# A minibinder interface on a VOC domain-containing protein

The target is a VOC domain-containing protein from Actinomycetes, possibly one domain of a longer chain. Its binding site is a largely nonpolar stretch of strands, bordered by loops. All structures and binding effects here are computed predictions, not experimental findings.

Target sequence: MTPPFVFMDLRTADVGASRRFYTELFDWTVADVPAGPAAVPMFVDTDGPWGGFTELAGDDDRRPQWIPYATVTGLEDTTKRAIRLGASIVRPRVDLPVGSVIVIQDPAGATIALWEPAAPSSTS

Starting binder, 65 residues: MNKEMFLLSLAIFLYQVAARDDLVFDSDDLREFFEKIRSIEAKSPEEFREAAFKELSEFLERRRQ

Predicted structure:
Amino acid sequence: MTPPFVFMDLRTADVGASRRFYTELFDWTVADVPAGPAAVPMFVDTDGPWGGFTELAGDDDRRPQWIPYATVTGLEDTTKRAIRLGASIVRPRVDLPVGSVIVIQDPAGATIALWEPAAPSSTS
Amino acid sequence: MNKEMFLLSLAIFLYQVAARDDLVFDSDDLREFFEKIRSIEAKSPEEFREAAFKELSEFLERRRQ
Repeated sequence: MTPPFVFMDLRTADVGASRRFYTELFDWTVADVPAGPAAVPMFVDTDGPWGGFTELAGDDDRRPQWIPYATVTGLEDTTKRAIRLGASIVRPRVDLPVGSVIVIQDPAGATIALWEPAAPSSTS
Repeated sequence: MNKEMFLLSLAIFLYQVAARDDLVFDSDDLREFFEKIRSIEAKSPEEFREAAFKELSEFLERRRQ
């Protein structure tokens, strides 16, 4: 039995405060990946990255929270089932070359992202 | 070492960065990037991660041009 969660997005108004809190609480490691003039922080372990940070702007009314990512097979069908079970769409479906994602809220208000990886391709 | 989970996590991370920074990734560029990561020969998980993050950094910088 394999756990479904493969990535965590930490939405925070203060990335520095959050990274200090979690690295001190759990001894988690944050790597800074240079990307031009700025670095992109991510939570990492020996198996690689497992989470990232989304900074909430000062006028952003979204609540700070962790958003787990679960992989799914058949994102369209899973989304239809989620809606039948009472979910609402928080972020509309986005299709990217690396995968497809939709962010939903369960009937009790918890948020989760559903991720379907793109199939590997020998030609692009 | 669990390369499969590493690659999956990188894919989700690239989505997060693309959404945040309004980047568009070409599919051939993504294929080449992941093939480079798969071909990394490292003696330890830490060495693999450092090489992979270097490739990730270079990939992200090219996409800003």

Binder helix 1 lies across the strands, helix 2 reaches target P97 and V98, and helix 3 runs from target T46 toward A35. Each mutant is built on the incumbent, the best design so far, and compared with it. Substitutions always refer to the binder.

## Helix 1 and the neighbouring face of helix 3

L10→F changes a helix 1 leucine resting on target P49. It probably makes no real difference to predicted affinity, and the incumbent stays. The phenylalanine meets the same proline, so the larger ring seems to add little.

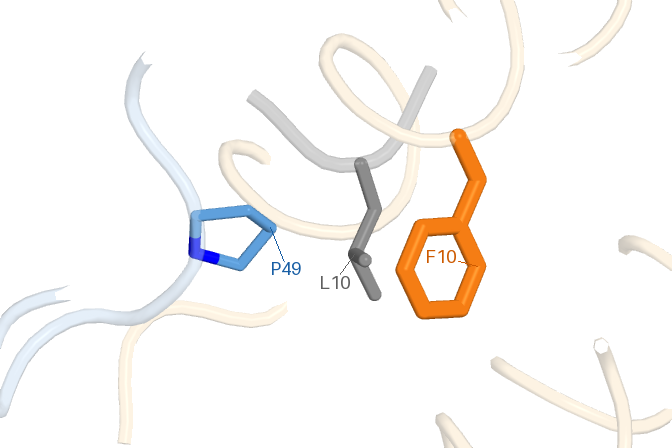
L10→F beside target P49, with the old side chain gray, the new one orange and target residues blue. Each close-up shows one of several predicted models, with close polar atoms joined by dashes; the text goes by what most predictions agree on, which may be fewer bonds.

F13→R/P45→R/L56→Q replaces helix 1 contacts with target F7, V40 and M42, and helix 3 contacts with target T46 and V33. The set impairs predicted binding and is dropped. The mutant cannot be placed reliably on the target. Putting charged or polar groups against nonpolar surface is a plausible cause, though no one substitution can be blamed.

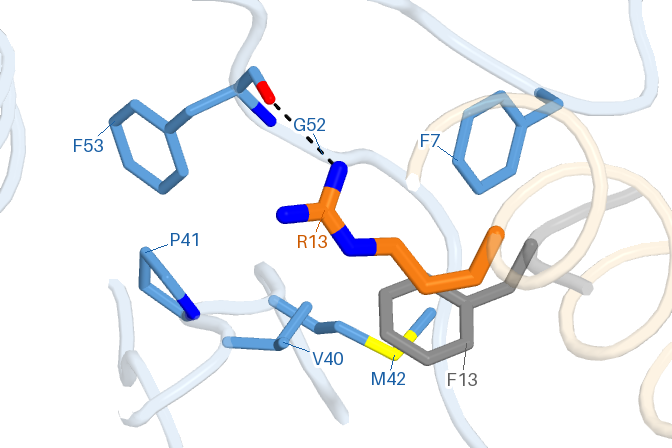
F13→R with target F7, V40, P41, M42, G52 and F53.

R20→Q alters a helix 1 arginine that only grazes target V40 and F53. The mutant is predicted to outperform the incumbent and replaces it. Q20 hydrogen bonds to the backbone of target F53 and E55, suggesting that the shorter amide suits this exposed strand edge.

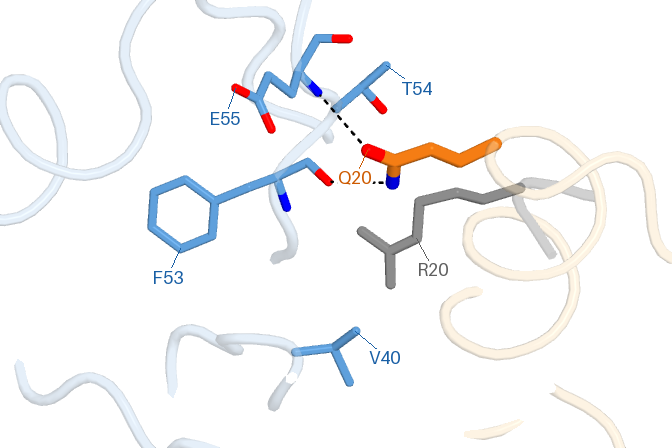
R20→Q with target V40, F53, T54 and E55.

L56→S shrinks a helix 3 leucine lying against target V33 and M42. Predicted recognition is poorer, so the leucine stays. No dependable bound arrangement emerges, probably because a small polar serine cannot cover this hydrophobic patch.

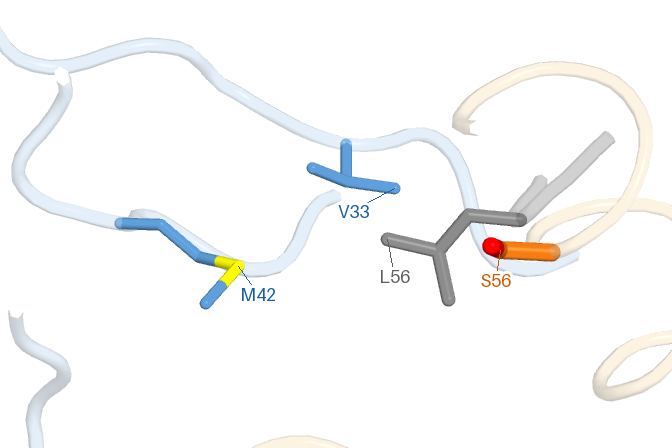
L56→S with target V33 and M42.

L8→Q changes a helix 1 leucine touching target V6, T71, W115 and P117. The complex is expected to form more readily, and Q8 is carried forward. It stays against W115 and P117 and adds a hydrogen bond to W115, which likely outweighs the lost contacts.

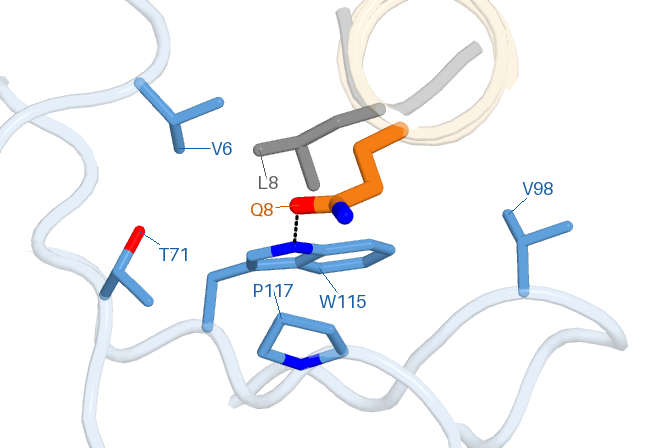
L8→Q with target V6, T71, V98, W115 and P117.

## The binder's tail and the flanking patches

R64→M replaces a tail arginine that hydrogen bonds to the backbone of target A35 and A38 and leans on A35 and V40. Predicted affinity is about the same, and the substitution is not adopted here. M64 merely brushes A35, so those hydrogen bonds appear dispensable.

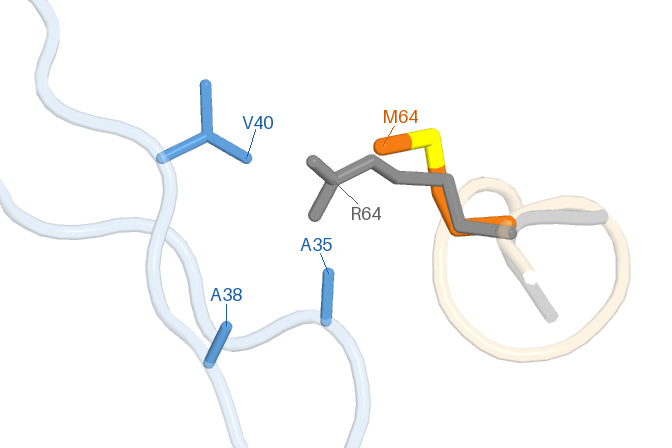
R64→M with target A35, A38 and V40.

F53→W enlarges a helix 3 ring that covers target M42, V44 and P49. Modelled binding is essentially unaltered, and the incumbent stands. Tryptophan reaches the same residues, apparently fitting without gaining useful surface.

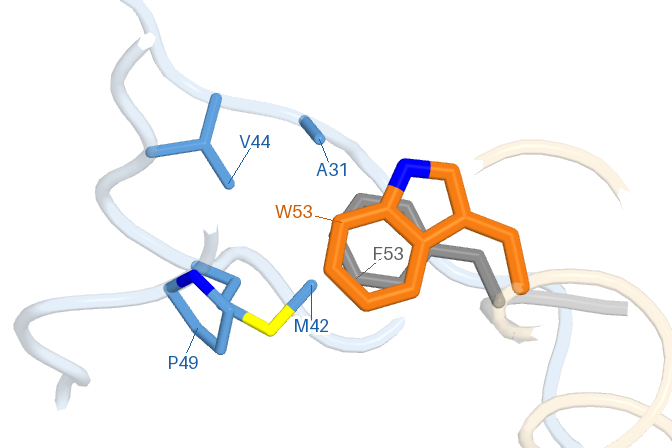
F53→W with target A31, M42, V44 and P49.

S9→K/Y15→F/R64→M revisits the tail and changes two helix 1 residues. S9 touches target P49 and hydrogen bonds to its backbone, while Y15 sits on target Y69, V94, V101 and V103. The mutant is the better predicted binder and becomes the incumbent. K9 stretches along target V6 and D47 through W50, F15 keeps the tyrosine's partners and adds R91, and M64 rests on V40. Since R64→M alone is neutral, lysine's reach or the less polar ring may be responsible, but neither is tested separately.

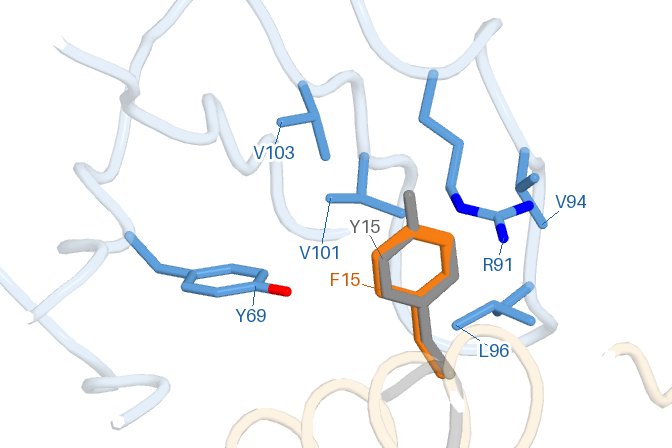
Y15→F with target Y69, R91, V94, L96, V101 and V103.

## The P34 strand and the central surface

S57→N changes a helix 3 serine that touches target P34 and hydrogen bonds to its backbone. Predicted recognition is poorer, and serine is retained. N57 contacts V33 and P34 without that bond, and binder E61 loses target A35 and G36. The larger side chain may hold the helix away from the strand.

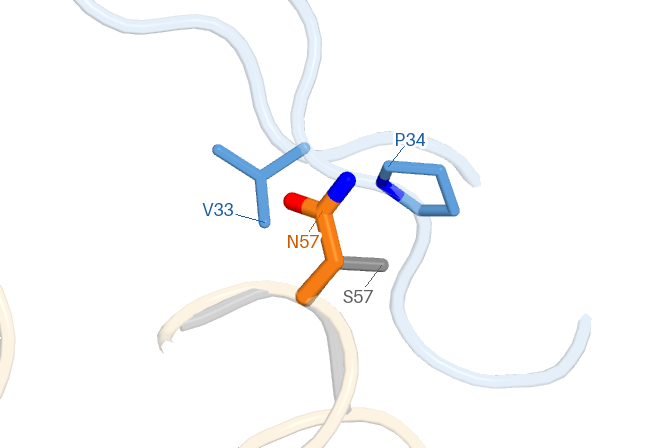
S57→N with target V33 and P34.

F13→M replaces the helix 1 ring lying on target F7, V40, M42 and P49. The complex is expected to form about as readily, so F13 stays. Methionine keeps F7 and M42, suggesting that nonpolar cover matters more here than aromaticity.

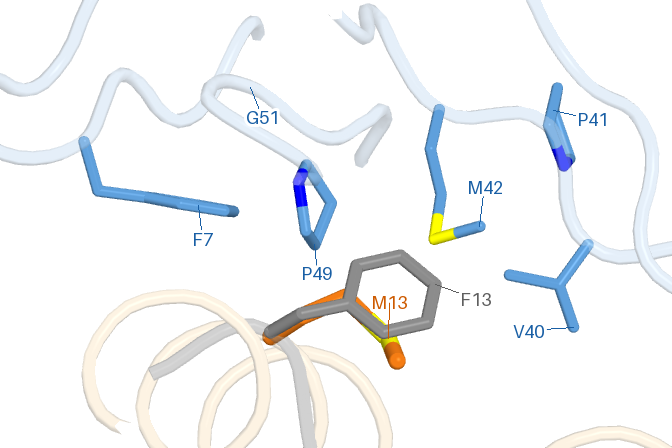
F13→M with target F7, V40, P41, M42, P49 and G51.

I12→L/F53→Y/R63→Y involves a helix 1 isoleucine on target V6, F7, Y69 and W115, a helix 3 ring on target M42 and V44, and a helix 3 arginine with no stable partner. The result is a predicted gain in affinity, and all three are kept. L12 additionally reaches target V101, binder Y53 retains only M42, and Y63 makes no lasting contact. A better fit for leucine is plausible, but the credit cannot be divided.

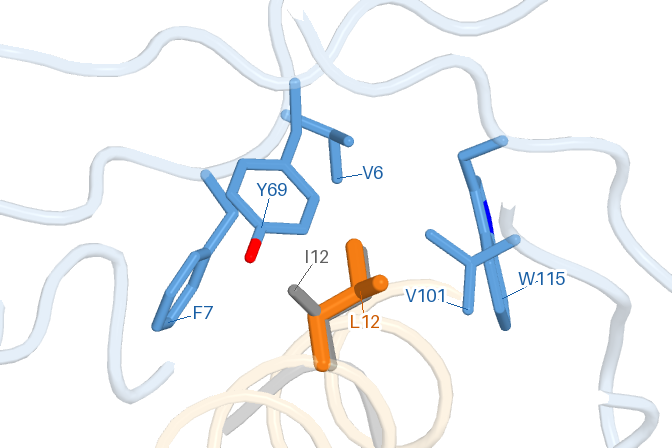
I12→L with target V6, F7, Y69, V101 and W115.

## The target's loops and strand edge

R49→M/L60→P/E61→G alters three helix 3 residues. R49 lies against target T46 and hydrogen bonds to its backbone, L60 skims target V33 and A35, and E61 touches target A35 and G36. The set severely impairs predicted binding and is discarded. M49 still meets T46 but loses the bond, while P60 and G61 have no steady partners. Adjacent proline and glycine may well destabilize the helix.

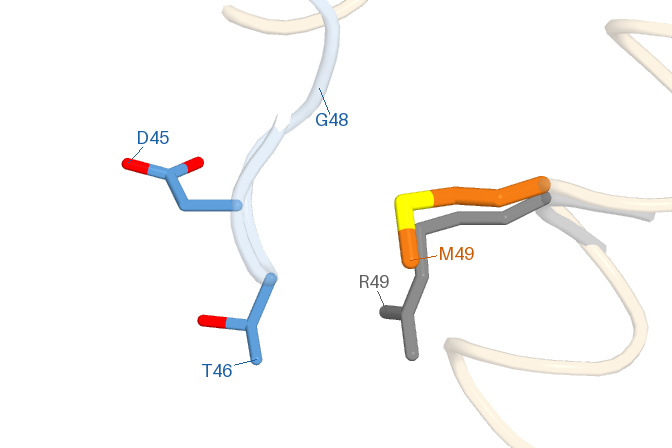
R49→M with target D45, T46 and G48.

Q16→Y/L30→I/S57→W spans all three helices. Q16 touches target F7, D9 and G52 and hydrogen bonds to target T54 and the F53 backbone. L30 rests on target P97, and S57 bonds to the target P34 backbone. The incumbent remains by far the better predicted binder. Y16 actually gains hydrogen bonds, including to target D9, and I30 adds target V98, but W57 lacks the backbone bond and binder Q8 loses target W115. The bulky rings may displace the binder, although the contacts alone hardly explain so large a loss.

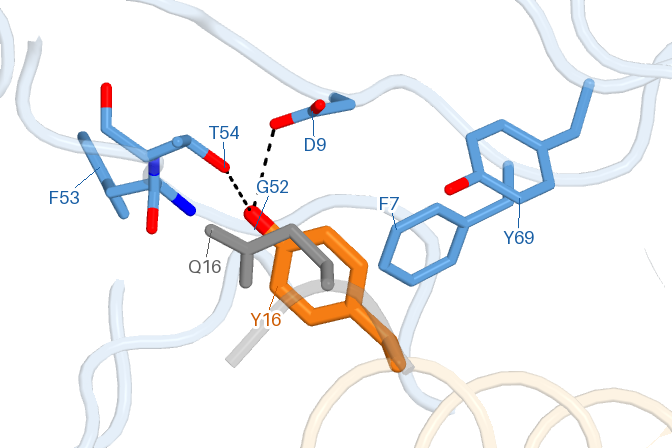
Q16→Y with target F7, D9, G52, F53, T54 and Y69.

V17→R/R49→Y/L56→K changes a helix 1 valine just reaching target V40, the arginine bonded to target T46, and the leucine on target V33 and M42. Predicted recognition is much poorer, and none is kept. R17 grazes target F53, Y49 bonds to the target D47 backbone instead, and K56 only skirts the leucine's patch. Losing hydrophobic cover at 56 would fit the serine result, though the other substitutions may contribute.

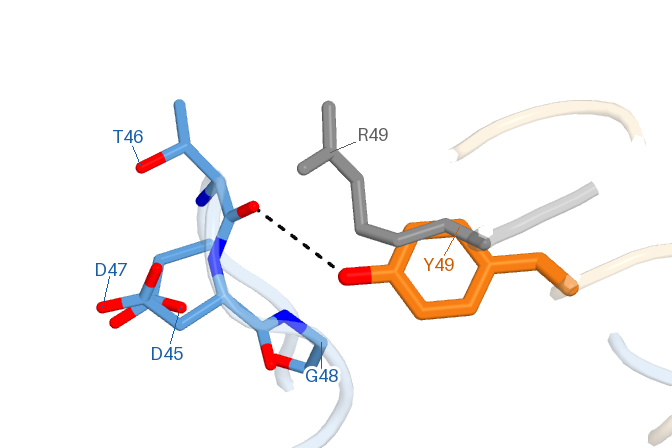
R49→Y with target D45, T46, D47 and G48.

## The end of helix 3 and the Y69 patch

R62→K exchanges a helix 3 residue with no persistent target contact. The complex is expected to form as readily, and the incumbent stays. Lysine preserves the charge and likewise finds no partner.

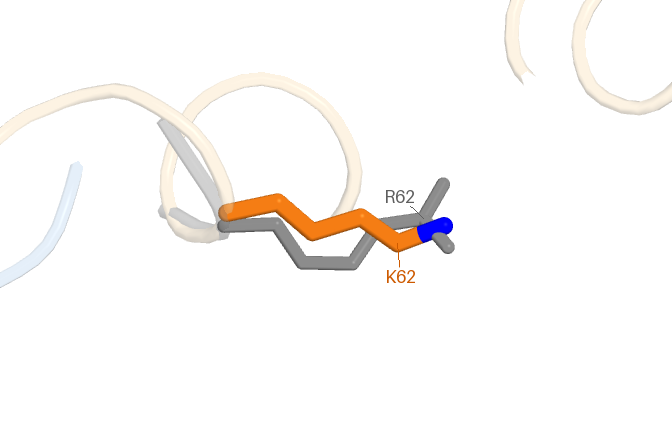
R62→K, with no target residue near enough to be drawn.

L12→A/F15→H/A19→G trims helix 1 where L12 meets target V6, F7, Y69, V101 and W115, F15 covers target Y69, V94, V101 and V103, and A19 touches target R91. There is probably no real difference in predicted affinity, so the incumbent is retained. A12 keeps only F7 and Y69, and G19 scarcely reaches R91, but H15 hydrogen bonds to Y69 and R91. These bonds may offset the lost nonpolar contact.

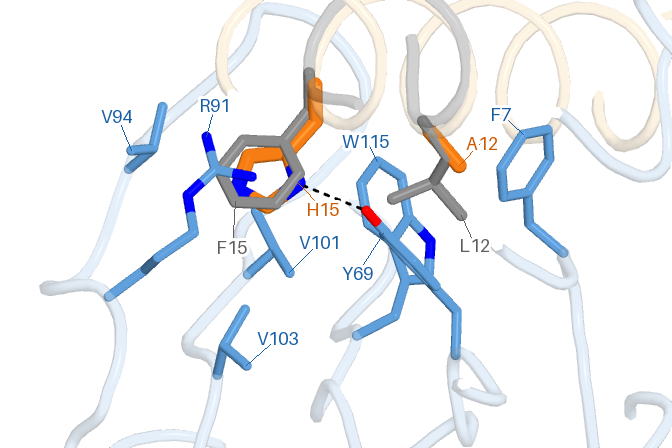
F15→H and L12→A with target F7, Y69, R91, V94, V101, V103 and W115.

## The whole interface

The best design carries L8→Q/S9→K/I12→L/Y15→F/R20→Q/F53→Y/R63→Y/R64→M. It is predicted to bind far better than the starting design, with a confidently modelled interface.

Final binder: MNKEMFLQKLALFLFQVAAQDDLVFDSDDLREFFEKIRSIEAKSPEEFREAAYKELSEFLERYMQ

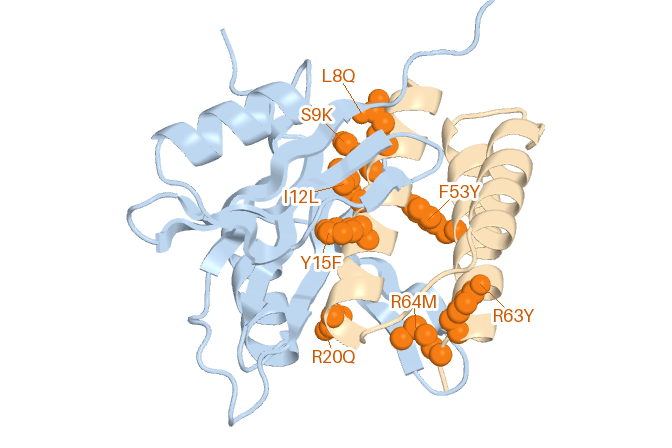
The final complex, with the target pale blue, the binder pale orange and side chains that differ from the start as orange spheres.

The predictions favor a nonpolar center bordered by well-placed hydrogen bonds. Binder L12, F13 and F15 cover the strands around target F7, M42, Y69 and V101. Methionine is tolerated at 13, as is a smaller residue at 12 within a set that includes H15. On helix 3, the models favor leucine at 56 against target V33 and M42, and accept any of the aromatic rings tried at 53.

At the edges, they favor glutamine at binder 8 for target W115, glutamine at 20 for the backbone near target E55, and a small serine at 57 for the target P34 backbone. Binder K9, Q16 and R49 also carry contacts, though their individual worth is untested. Binder positions 10, 62 and 64 tolerate the replacements tried.

The predictions argue against polar residues at binder 56 and larger ones at 57. With less certainty, since the evidence comes from combined substitutions, they also disfavor a charge at 13, a bulky ring at 16, replacing R49, and proline or glycine at 60 and 61 in helix 3.